Designing a minibinder against N-formylglutamate deformylase

The surface to be covered on this bacterial N-formylglutamate deformylase consists mostly of loops, with some helical residues among them. It draws on distant parts of the chain and mixes hydrophobic, polar and charged side chains.

Target sequence: MPFTIINPQGNRVPVVVSVPHCGTQIPDDIRDTYCPKQLQCIDDTDWFVDKLYDFAPQMGITMICAKYSRWVIDLNRDPKGAALYNDGRIITELTPTKNFLGESLYRDQIPDENEIARRLQEYYWPYHNKIRELLEDLHNEFSQVLFFDAHSIRRVVTTIRKDPFPDLILGNQDGKTAKSSLINTVLRVLKDSGYTVQHNDPFKGGTLTRSFGNPDAGTHALQLEMTKINYMDDDELCYDEKRAAKMRQLLQKMFSNLLEEIQK

Starting binder, 76 residues: MLSRDILTSGDYEMLEAVSEGASDEERQLIYQIHRWAKKTGTRDEDRIVRKFSENGQDPDETRRYAEQLNAYRRRQ

Modelled complex:
């Protein structure tokens, strides 16, 4: 399976946390198509976000984590390659051919249509279908369910914008994917923390958030993007236990408040 | 991306040699160890193991790769 499931401890709660970009694996059958330099560090990865959220099963939350790099196929992009934003910003592709610095990922041949279709079948749909199954199963017990998509990004990514990102960016597709009471709960907790917080700016939620968020049917979706500096060292390469401990306390408080709100 | 480009062609040759036959996760760890050691100027394996244990990395695995990187450098 191209993902790991971490089952809740004790009584489950109506929350699934997805970590779609923490994986660093490259399949053996395509490894030799990548530039050797790129294989030395599987960058553009949300390194350690699975570790950062690993308190969640103890709260009764189900986690799903991707095993493979976003370079293989980006689980948070449209399966037909449609752009997430139409405002002229540079966006990543379903099957990226360049890293965030604009450097080529492949030695020579990039994936053709048949290869993209194969990766959709092997990696993309298994992840999405498993999330759908997990949410449907929770709906057998709970009328309101939350899908929480966990991400990180380097503090500065000049191919996206010149200025540093805020510490925390909460996305609900301008209100479309989660009811306002859940958003207000998260914003209140996050804004009281001393971290900088933006809502739907510059990220509103990717394909996972847009696919699973349907508040009218009782499924809410949120995306939280955070800058790596807030849990990693100054180079955003290695985990920093002190920074991470502070962020983990905030995330635990956030989920405690979300669990109270969603069960009302 | 800041600071990713501190490595020279010689560093990538070392990484390729030490990472031969390694899994993707192991290659990532080897890369992180080497880059951190280069930035800090350390070859002290105990210091490297302590740092990466803070990251939740297995200390025996971390020590093995730190030793392999140092062995490669001694052959140069």
């Amino acid at each position: 399976m191209p993902f790991t499931i971490i089952n809740p401890q004790g009584n489950r709660v109506p929350v699934v946390v997805s970590v779609p970009h923490c994986g660093t694996q490259i399949p053996d059958d395509i490894r030799d198509t990548y530039c050797p330099k790129q294989l030395q560090c599987i960058d553009d990865t949300d390194w350690f976000v699975d570790k950062l959220y690993d308190f969640a099963p103890q709260m009764g939350i189900t986690m799903i984590c991707a095993k493979y790099s976003r370079w293989v196929i980006d689980l948070n992009r449209d399966p037909k390659g449609a752009a997430l934003y139409n405002d002229g910003r540079i966006i990543t592709e379903l099957t990226p051919t360049k890293n965030f610095l604009g450097e080529s990922l492949y030695r020579d041949q990039i994936p053709d249509e048949n290869e993209i279709a194969r990766r959709l079948q092997e990696y993309y749909w298994p992840y999405h279908n498993k999330i759908r199954e997990l949410l449907e199963d929770l709906h057998n017990e709970f009328s309101q369910v939350l899908f929480f998509d966990a991400h990180s990004i380097r503090r500065v990514v000049t191919t996206i914008r010149k200025d540093p990102f805020p510490d925390l960016i909460l996305g609900n597709q301008d209100g479309k994917t989660a009811k306002s009471s859940l958003i207000n709960t998260v914003l209140r907790v996050l804004k009281d923390s001393g971290y900088t917080v933006q809502h739907n700016d510059p990220f509103k939620g990717g394909t996972l958030t847009r696919s699973f968020g349907n508040p009218d049917a009782g499924t809410h979706a949120l995306q939280l993007e955070m800058t790596k500096i807030n849990y990693m060292d100054d180079d955003e390469l290695c985990y920093d236990e002190k920074r991470a401990a502070k962020m983990r306390q905030l995330l635990q408080k956030m989920f405690s408040n979300l669990l109270e709100e969603i069960q009302k | 991306m800041l600071s990713r480009d501190i490595l020279t062609s010689g560093d990538y040759e070392m990484l390729e040699a030490v990472s031969e036959g390694a899994s993707d996760e192991e290659r990532q760890l080897i890369y992180q160890i080497h880059r951190w050691a280069k930035k800090t100027g350390t070859r002290d394996e105990d210091r490297i193991v302590r740092k990466f244990s803070e990251n939740g990395q297995d200390p025996d695995e971390t020590r093995r790769y730190a030793e392999q990187l140092n062995a490669y450098r001694r052959r140069q």

All structures and outcomes here are model predictions, and none has been tested by experiment. The starting binder cannot be placed on the target with confidence. Every replacement is made in the binder, and each variant is built from and compared with the working design, meaning the best design so far.

1. The variant changing methionine 1 to tryptophan, aspartate 24 to methionine and tyrosine 31 to tryptophan is predicted to bind less avidly than the working design. Position 1 lies in a loop and the others in helix 2. Neither design has a reliable placement, so contacts cannot explain the loss.

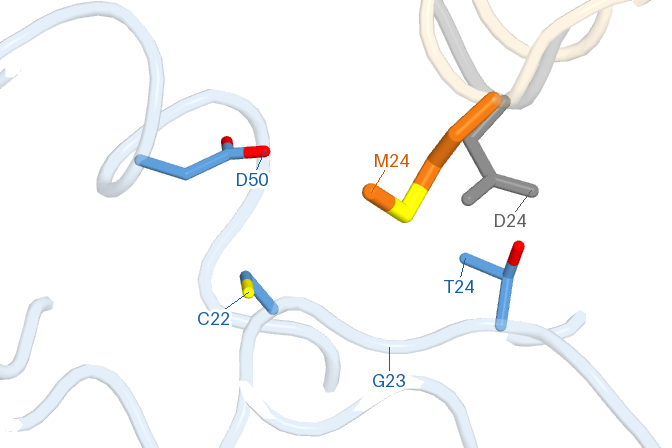
Aspartate 24 to methionine, with the old binder laid onto the new pose, the old side chain gray, the new one orange, and target Cys22, Gly23, Thr24 and Asp50 blue. The close-ups each come from a single predicted structure, whose polar contacts are dashed; some don't hold up in repeat predictions, and the text doesn't count them.

2. With leucine 15 to tyrosine in helix 1, predicted binding is about the same as for the working design. The aromatic ring leaves the binder's position just as uncertain, and Leu15 stays.

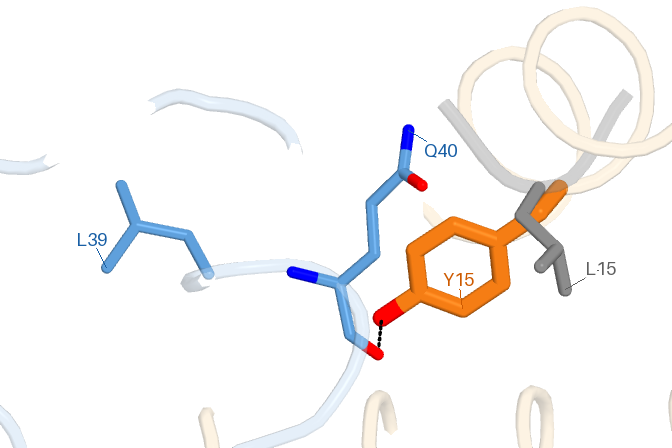
Leucine 15 to tyrosine, with target Leu39 and Gln40.

3. The binder bearing aspartate 5 to alanine, tyrosine 31 to arginine and lysine 39 to arginine is predicted to underperform the working design. These replacements, in the opening loop and helix 2, make the binder more positive, but no dependable interface emerges to interpret.

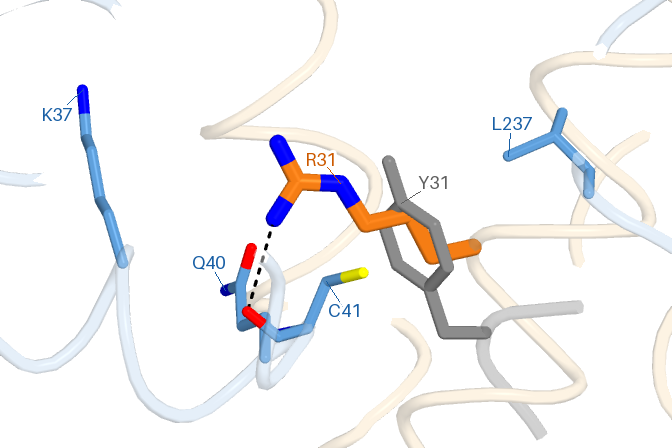
Tyrosine 31 to arginine, with target Lys37, Gln40, Cys41 and Leu237.

4. Take aspartate 5 to tyrosine, glutamate 16 to aspartate and tryptophan 36 to tyrosine. The predicted verdict is a loss. The opening loop gains a ring, while side chains in helices 1 and 2 shrink. Placement remains unresolved, and so does the cause.

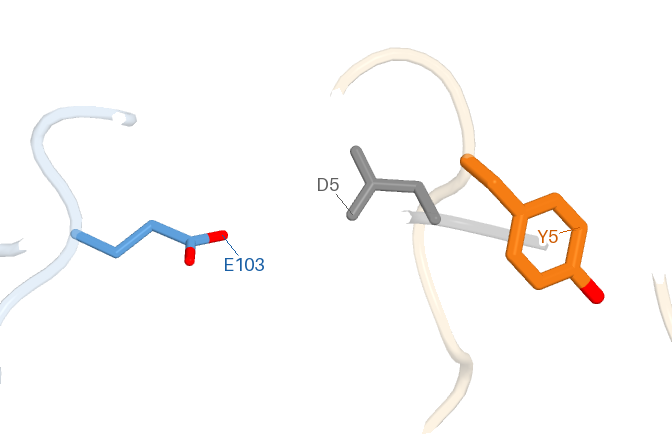
Aspartate 5 to tyrosine, with target Glu103.

5. Changing arginine 4 to tyrosine, glutamate 16 to aspartate and arginine 35 to lysine is likely a setback. The opening loop loses a charge, while the replacements in helices 1 and 2 conserve theirs. There are again no trustworthy contacts to compare, and the starting binder remains the working design.

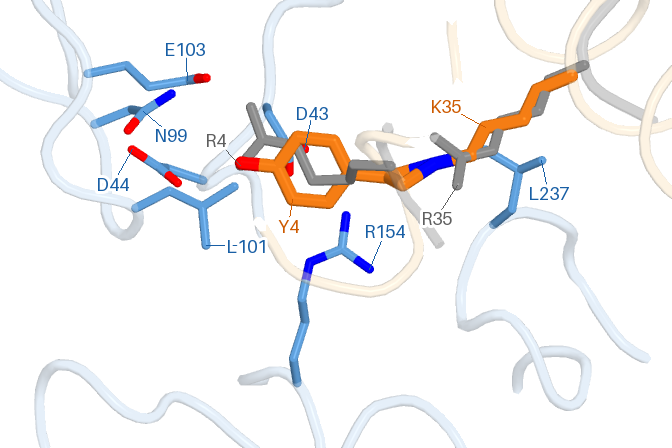
Arginine 4 to tyrosine and arginine 35 to lysine, with target residues including Leu101, Glu103 and Leu237.

6. The glutamine 32 to arginine variant is predicted to bind more avidly than the working design. The binder now takes a well-defined position. From helix 2, Arg32 lies against target Trp47, Phe48, Leu237 and Cys238 and hydrogen-bonds to the Leu237 backbone. Arginine plausibly suits this patch because its long stem and flat guanidinium group can cover hydrophobic surface while donating a hydrogen bond. This replacement is carried forward.

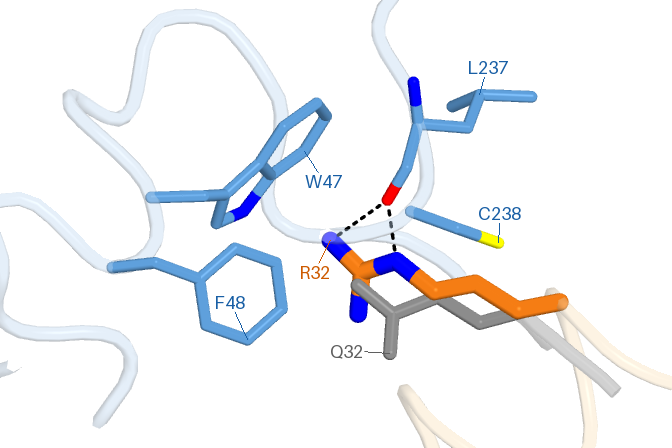
Glutamine 32 to arginine, with target Trp47, Phe48, Leu237 and Cys238.

7. With glycine 56 to lysine, predicted binding is weaker than for the working design. Binder Gly56, in a loop, only grazes target Glu241. Lysine might seem a natural partner for that acid, yet the binder's placement becomes uncertain. Perhaps the loop needs glycine's backbone freedom.

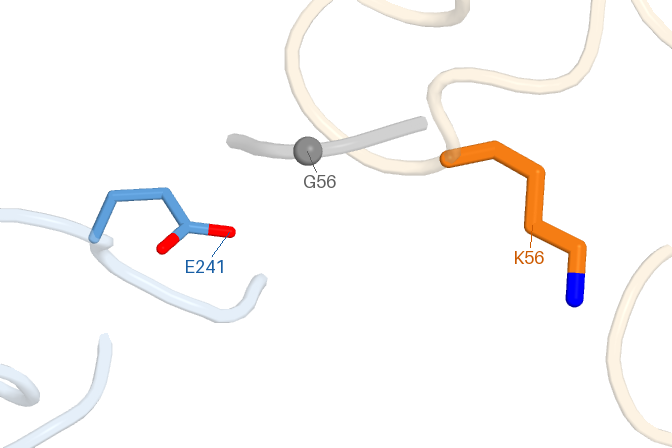
Glycine 56 to lysine, with target Glu241 and the variant laid onto the earlier design's pose.

8. The binder bearing arginine 27 to lysine, glutamine 28 to methionine and arginine 35 to valine, all in helix 2, is predicted to outperform the working design by a wide margin. Met28 keeps glutamine's packing against target Cys41 and Ile42, gives up its hydrogen bond to the Ile42 backbone, and reaches target Trp47, which binder Arg32 releases. Val35 rests on target Leu237 as arginine did, but without a charge. Position 27 trades glancing contact with target Leu39 and Gln40 for a potentially repulsive approach to target Arg31. Elsewhere, binder Asp5 loses its salt bridge to target Lys37, while binder Arg4 nears that like charge, meets target Leu101 and forms a salt bridge with target Glu103. Better hydrophobic matching may underlie the gain, but no replacement is tested alone. All three are carried forward.

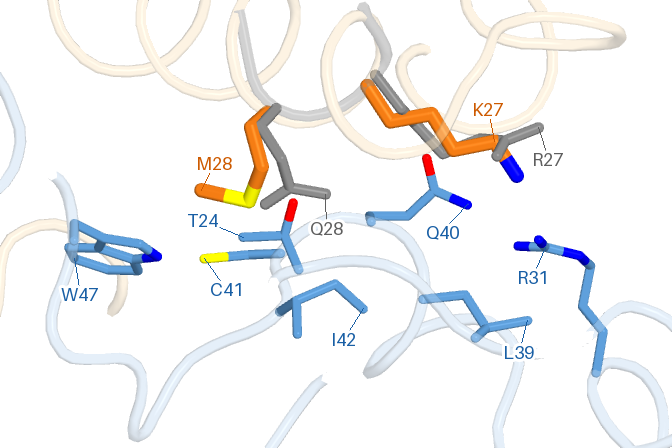
Glutamine 28 to methionine and arginine 27 to lysine, with target residues including Arg31, Cys41, Ile42 and Trp47.

9. Take glutamate 25 to glutamine and arginine 32 to glycine, both in helix 2. The predicted verdict is a heavy loss. Position 25 only brushes target Thr24 either way. Glycine, however, gives up the packing on target Phe48 and the hydrogen bond to target Leu237, and scarcely reaches Leu237 or Cys238. Removing arginine is therefore the likelier cause.

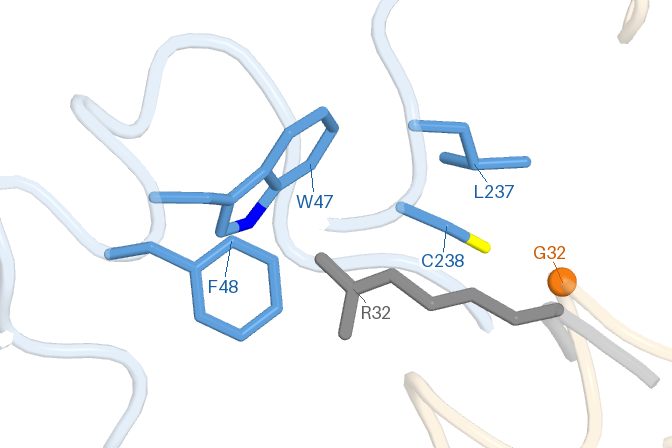
Arginine 32 to glycine, with target Trp47, Phe48, Leu237 and Cys238.

10. Glutamate 25 to phenylalanine is likely a setback. Like the acid, the ring makes only marginal contact with target Thr24. The contacts offer no explanation, though a hydrophobic group with little to bury against may be a liability.

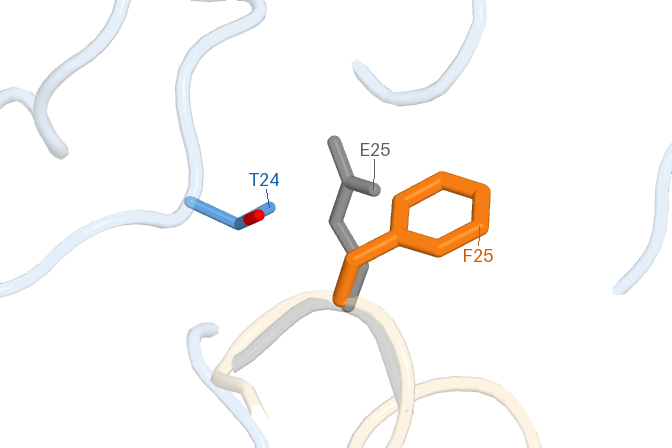
Glutamate 25 to phenylalanine, with target Thr24.

11. The variant changing tyrosine 31 to valine and valine 35 to phenylalanine is expected to bind far less avidly than the working design. Binder Tyr31 spans target Cys41 and Leu237, whereas valine reaches only Cys41. Phe35 keeps target Leu237 and adds Asp235. Binder Met1 gains target Arg154, but binder Leu2 and Tyr12 lose target Leu101 and Gln40, respectively. Moving the aromatic bulk one turn along helix 2 may disturb how the whole binder sits.

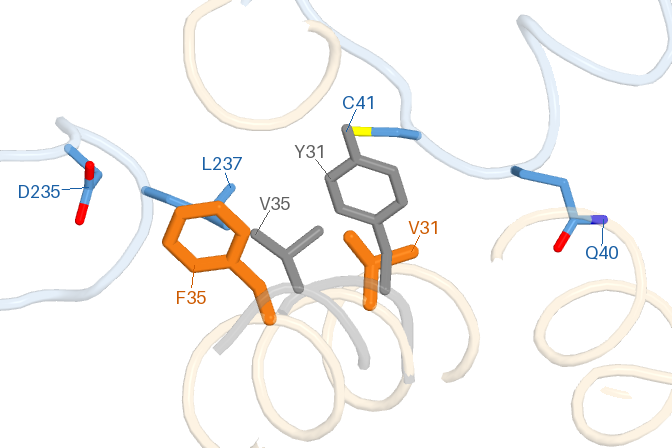
Tyrosine 31 to valine and valine 35 to phenylalanine, with target Gln40, Cys41, Asp235 and Leu237.

12. With tyrosine 31 to histidine, phenylalanine 52 to tyrosine and glutamate 54 to aspartate, predicted binding is much weaker than for the working design. In helix 3, Tyr52 preserves the contact with target Cys238, and Asp54 packs more closely against target Glu241. His31 retains target Cys41 but loses Leu237, and binder Tyr12 again leaves target Gln40. The resemblance to variant 11 points to position 31, though neither variant isolates it.

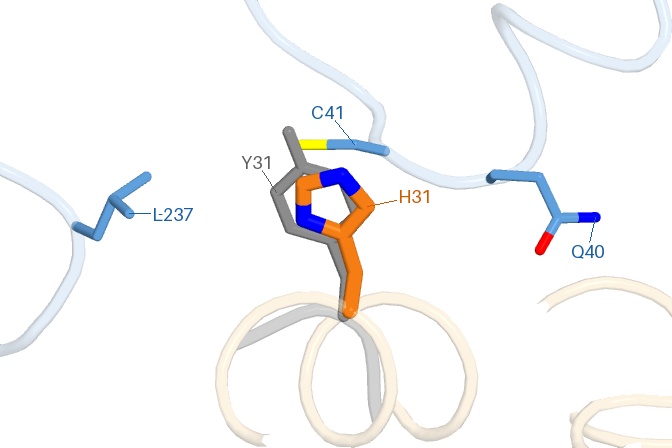
Tyrosine 31 to histidine, with target Gln40, Cys41 and Leu237.

13. The binder bearing tyrosine 12 to tryptophan is predicted to underperform the working design. From helix 1, either ring lies against target Lys37 and Gln40, so the contacts do not account for the difference. The larger ring finds no new partner.

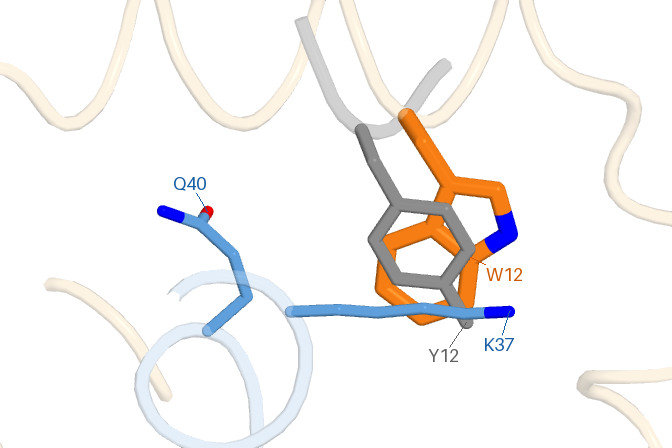
Tyrosine 12 to tryptophan, with target Lys37 and Gln40.

14. Take arginine 4 to tyrosine, glutamate 16 to serine and arginine 32 to methionine. The predicted verdict is a large loss. Tyr4 keeps target Leu101 and removes the like charge near target Lys37, but forfeits the salt bridge to target Glu103. Met32 still covers target Phe48 and Leu237 but loses Cys238 and the backbone hydrogen bond. Binder Leu2 also leaves target Leu101. New hydrogen bonds, from the Ser16 backbone to target Gln40 and from binder Glu25 to target Gln25, do not compensate. This suggests that packing alone cannot replace the polar interactions of one or both arginines.

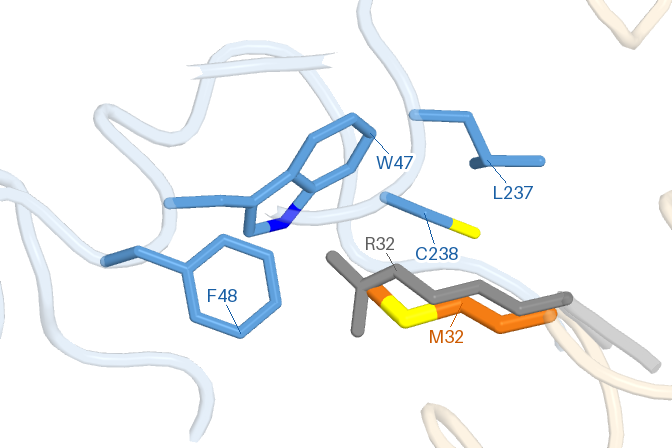
Arginine 32 to methionine, with target Trp47, Phe48, Leu237 and Cys238.

15. Changing glutamate 16 to leucine, glutamate 25 to methionine and arginine 32 to glutamate is likely a major setback. The binder no longer has a reliable placement. Both original glutamates only skim the target, so suspicion falls on position 32, where a shorter, negative side chain cannot donate arginine's hydrogen bond.

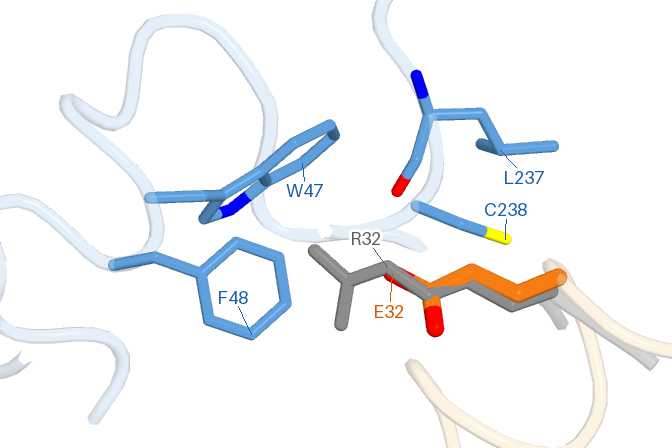
Arginine 32 to glutamate, with target Trp47, Phe48, Leu237 and Cys238.

16. The variant changing serine 3 to asparagine and asparagine 55 to serine is predicted to bind more avidly than the working design. In the opening loop, position 3 goes from resting on target Asp235 to hydrogen-bonding with its backbone and packing against target Leu237. In helix 3, position 55 similarly exchanges packing on target Tyr239 for a hydrogen bond to its backbone. Binder Tyr31 loses target Leu237, so that contact appears dispensable here, and binder Arg32 loses target Cys238. The new hydrogen bonds may outweigh these losses, though their separate contributions are unknown. Both replacements are carried forward.

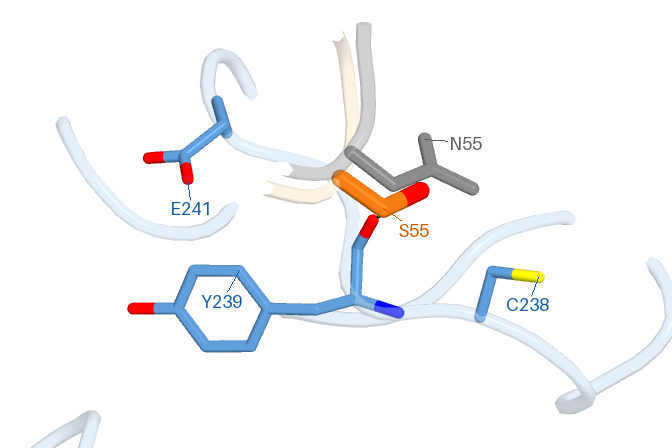
Asparagine 55 to serine, with target Cys238, Tyr239 and Glu241.

17. With lysine 27 to leucine, arginine 32 to lysine and serine 55 to threonine, predicted binding is far weaker than for the working design. Leucine removes the like charge near target Arg31, lysine keeps a positive charge and threonine keeps a hydroxyl, yet the binder loses its defined position. Lysine may be unable to mimic arginine's flat, hydrogen-bonding end, although the other replacements could share the blame.

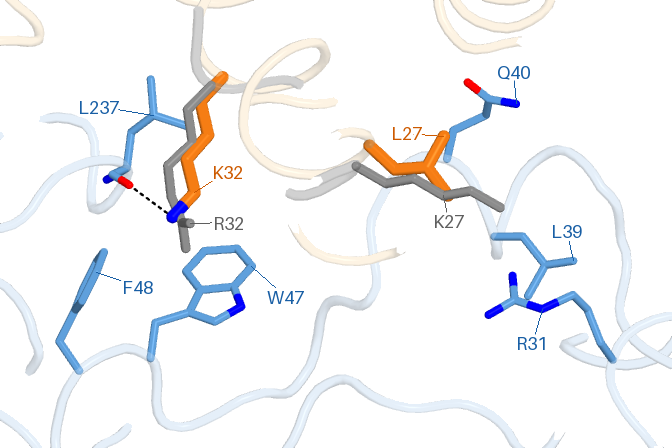
Arginine 32 to lysine and lysine 27 to leucine, with target residues including Arg31, Trp47, Phe48 and Leu237.

The best design overall is variant 16, which has a confidently modelled interface and is predicted to bind far better than the start. It carries serine 3 to asparagine, arginine 27 to lysine, glutamine 28 to methionine, glutamine 32 to arginine, arginine 35 to valine and asparagine 55 to serine.

Final sequence: MLNRDILTSGDYEMLEAVSEGASDEEKMLIYRIHVWAKKTGTRDEDRIVRKFSESGQDPDETRRYAEQLNAYRRRQ

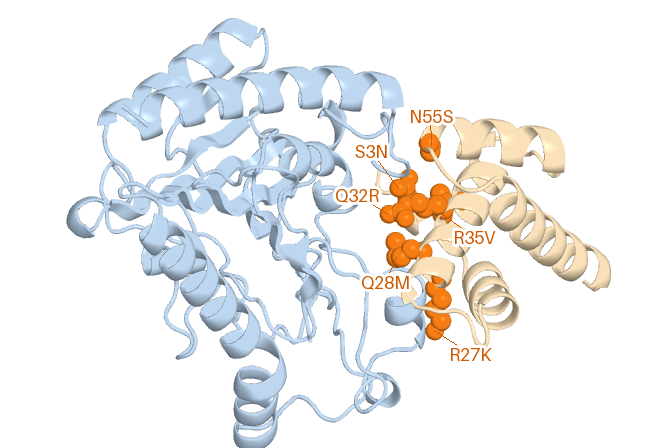
The whole final complex, with the target pale blue, the binder pale orange and side chains that differ from the start as orange spheres.

The predictions favor, above all, arginine at binder position 32, lying against target Phe48 and Leu237 and hydrogen-bonding to the Leu237 backbone. Around it, they favor hydrophobic side chains on helix 2: Met28 against target Cys41, Ile42 and Trp47, Tyr31 against target Cys41, and Val35 and Trp36 against target Leu237. Short polar side chains at binder positions 3 and 55 bond to the backbone of target Asp235 and Tyr239. Support for these surrounding positions comes from grouped replacements and modelled contacts.

Charge pairing completes the predicted interface, with binder Arg4, Asp24, Lys39 and Lys51 meeting target Glu103, Arg31, Asp235 and Asp233, respectively, while helix 1 covers target Gln40. The predictions argue against tryptophan at binder position 12, phenylalanine at 25 and lysine at 56. Most strongly, they favor keeping binder Tyr31 and Arg32, since every variant that replaces either fares worse, though always alongside other changes.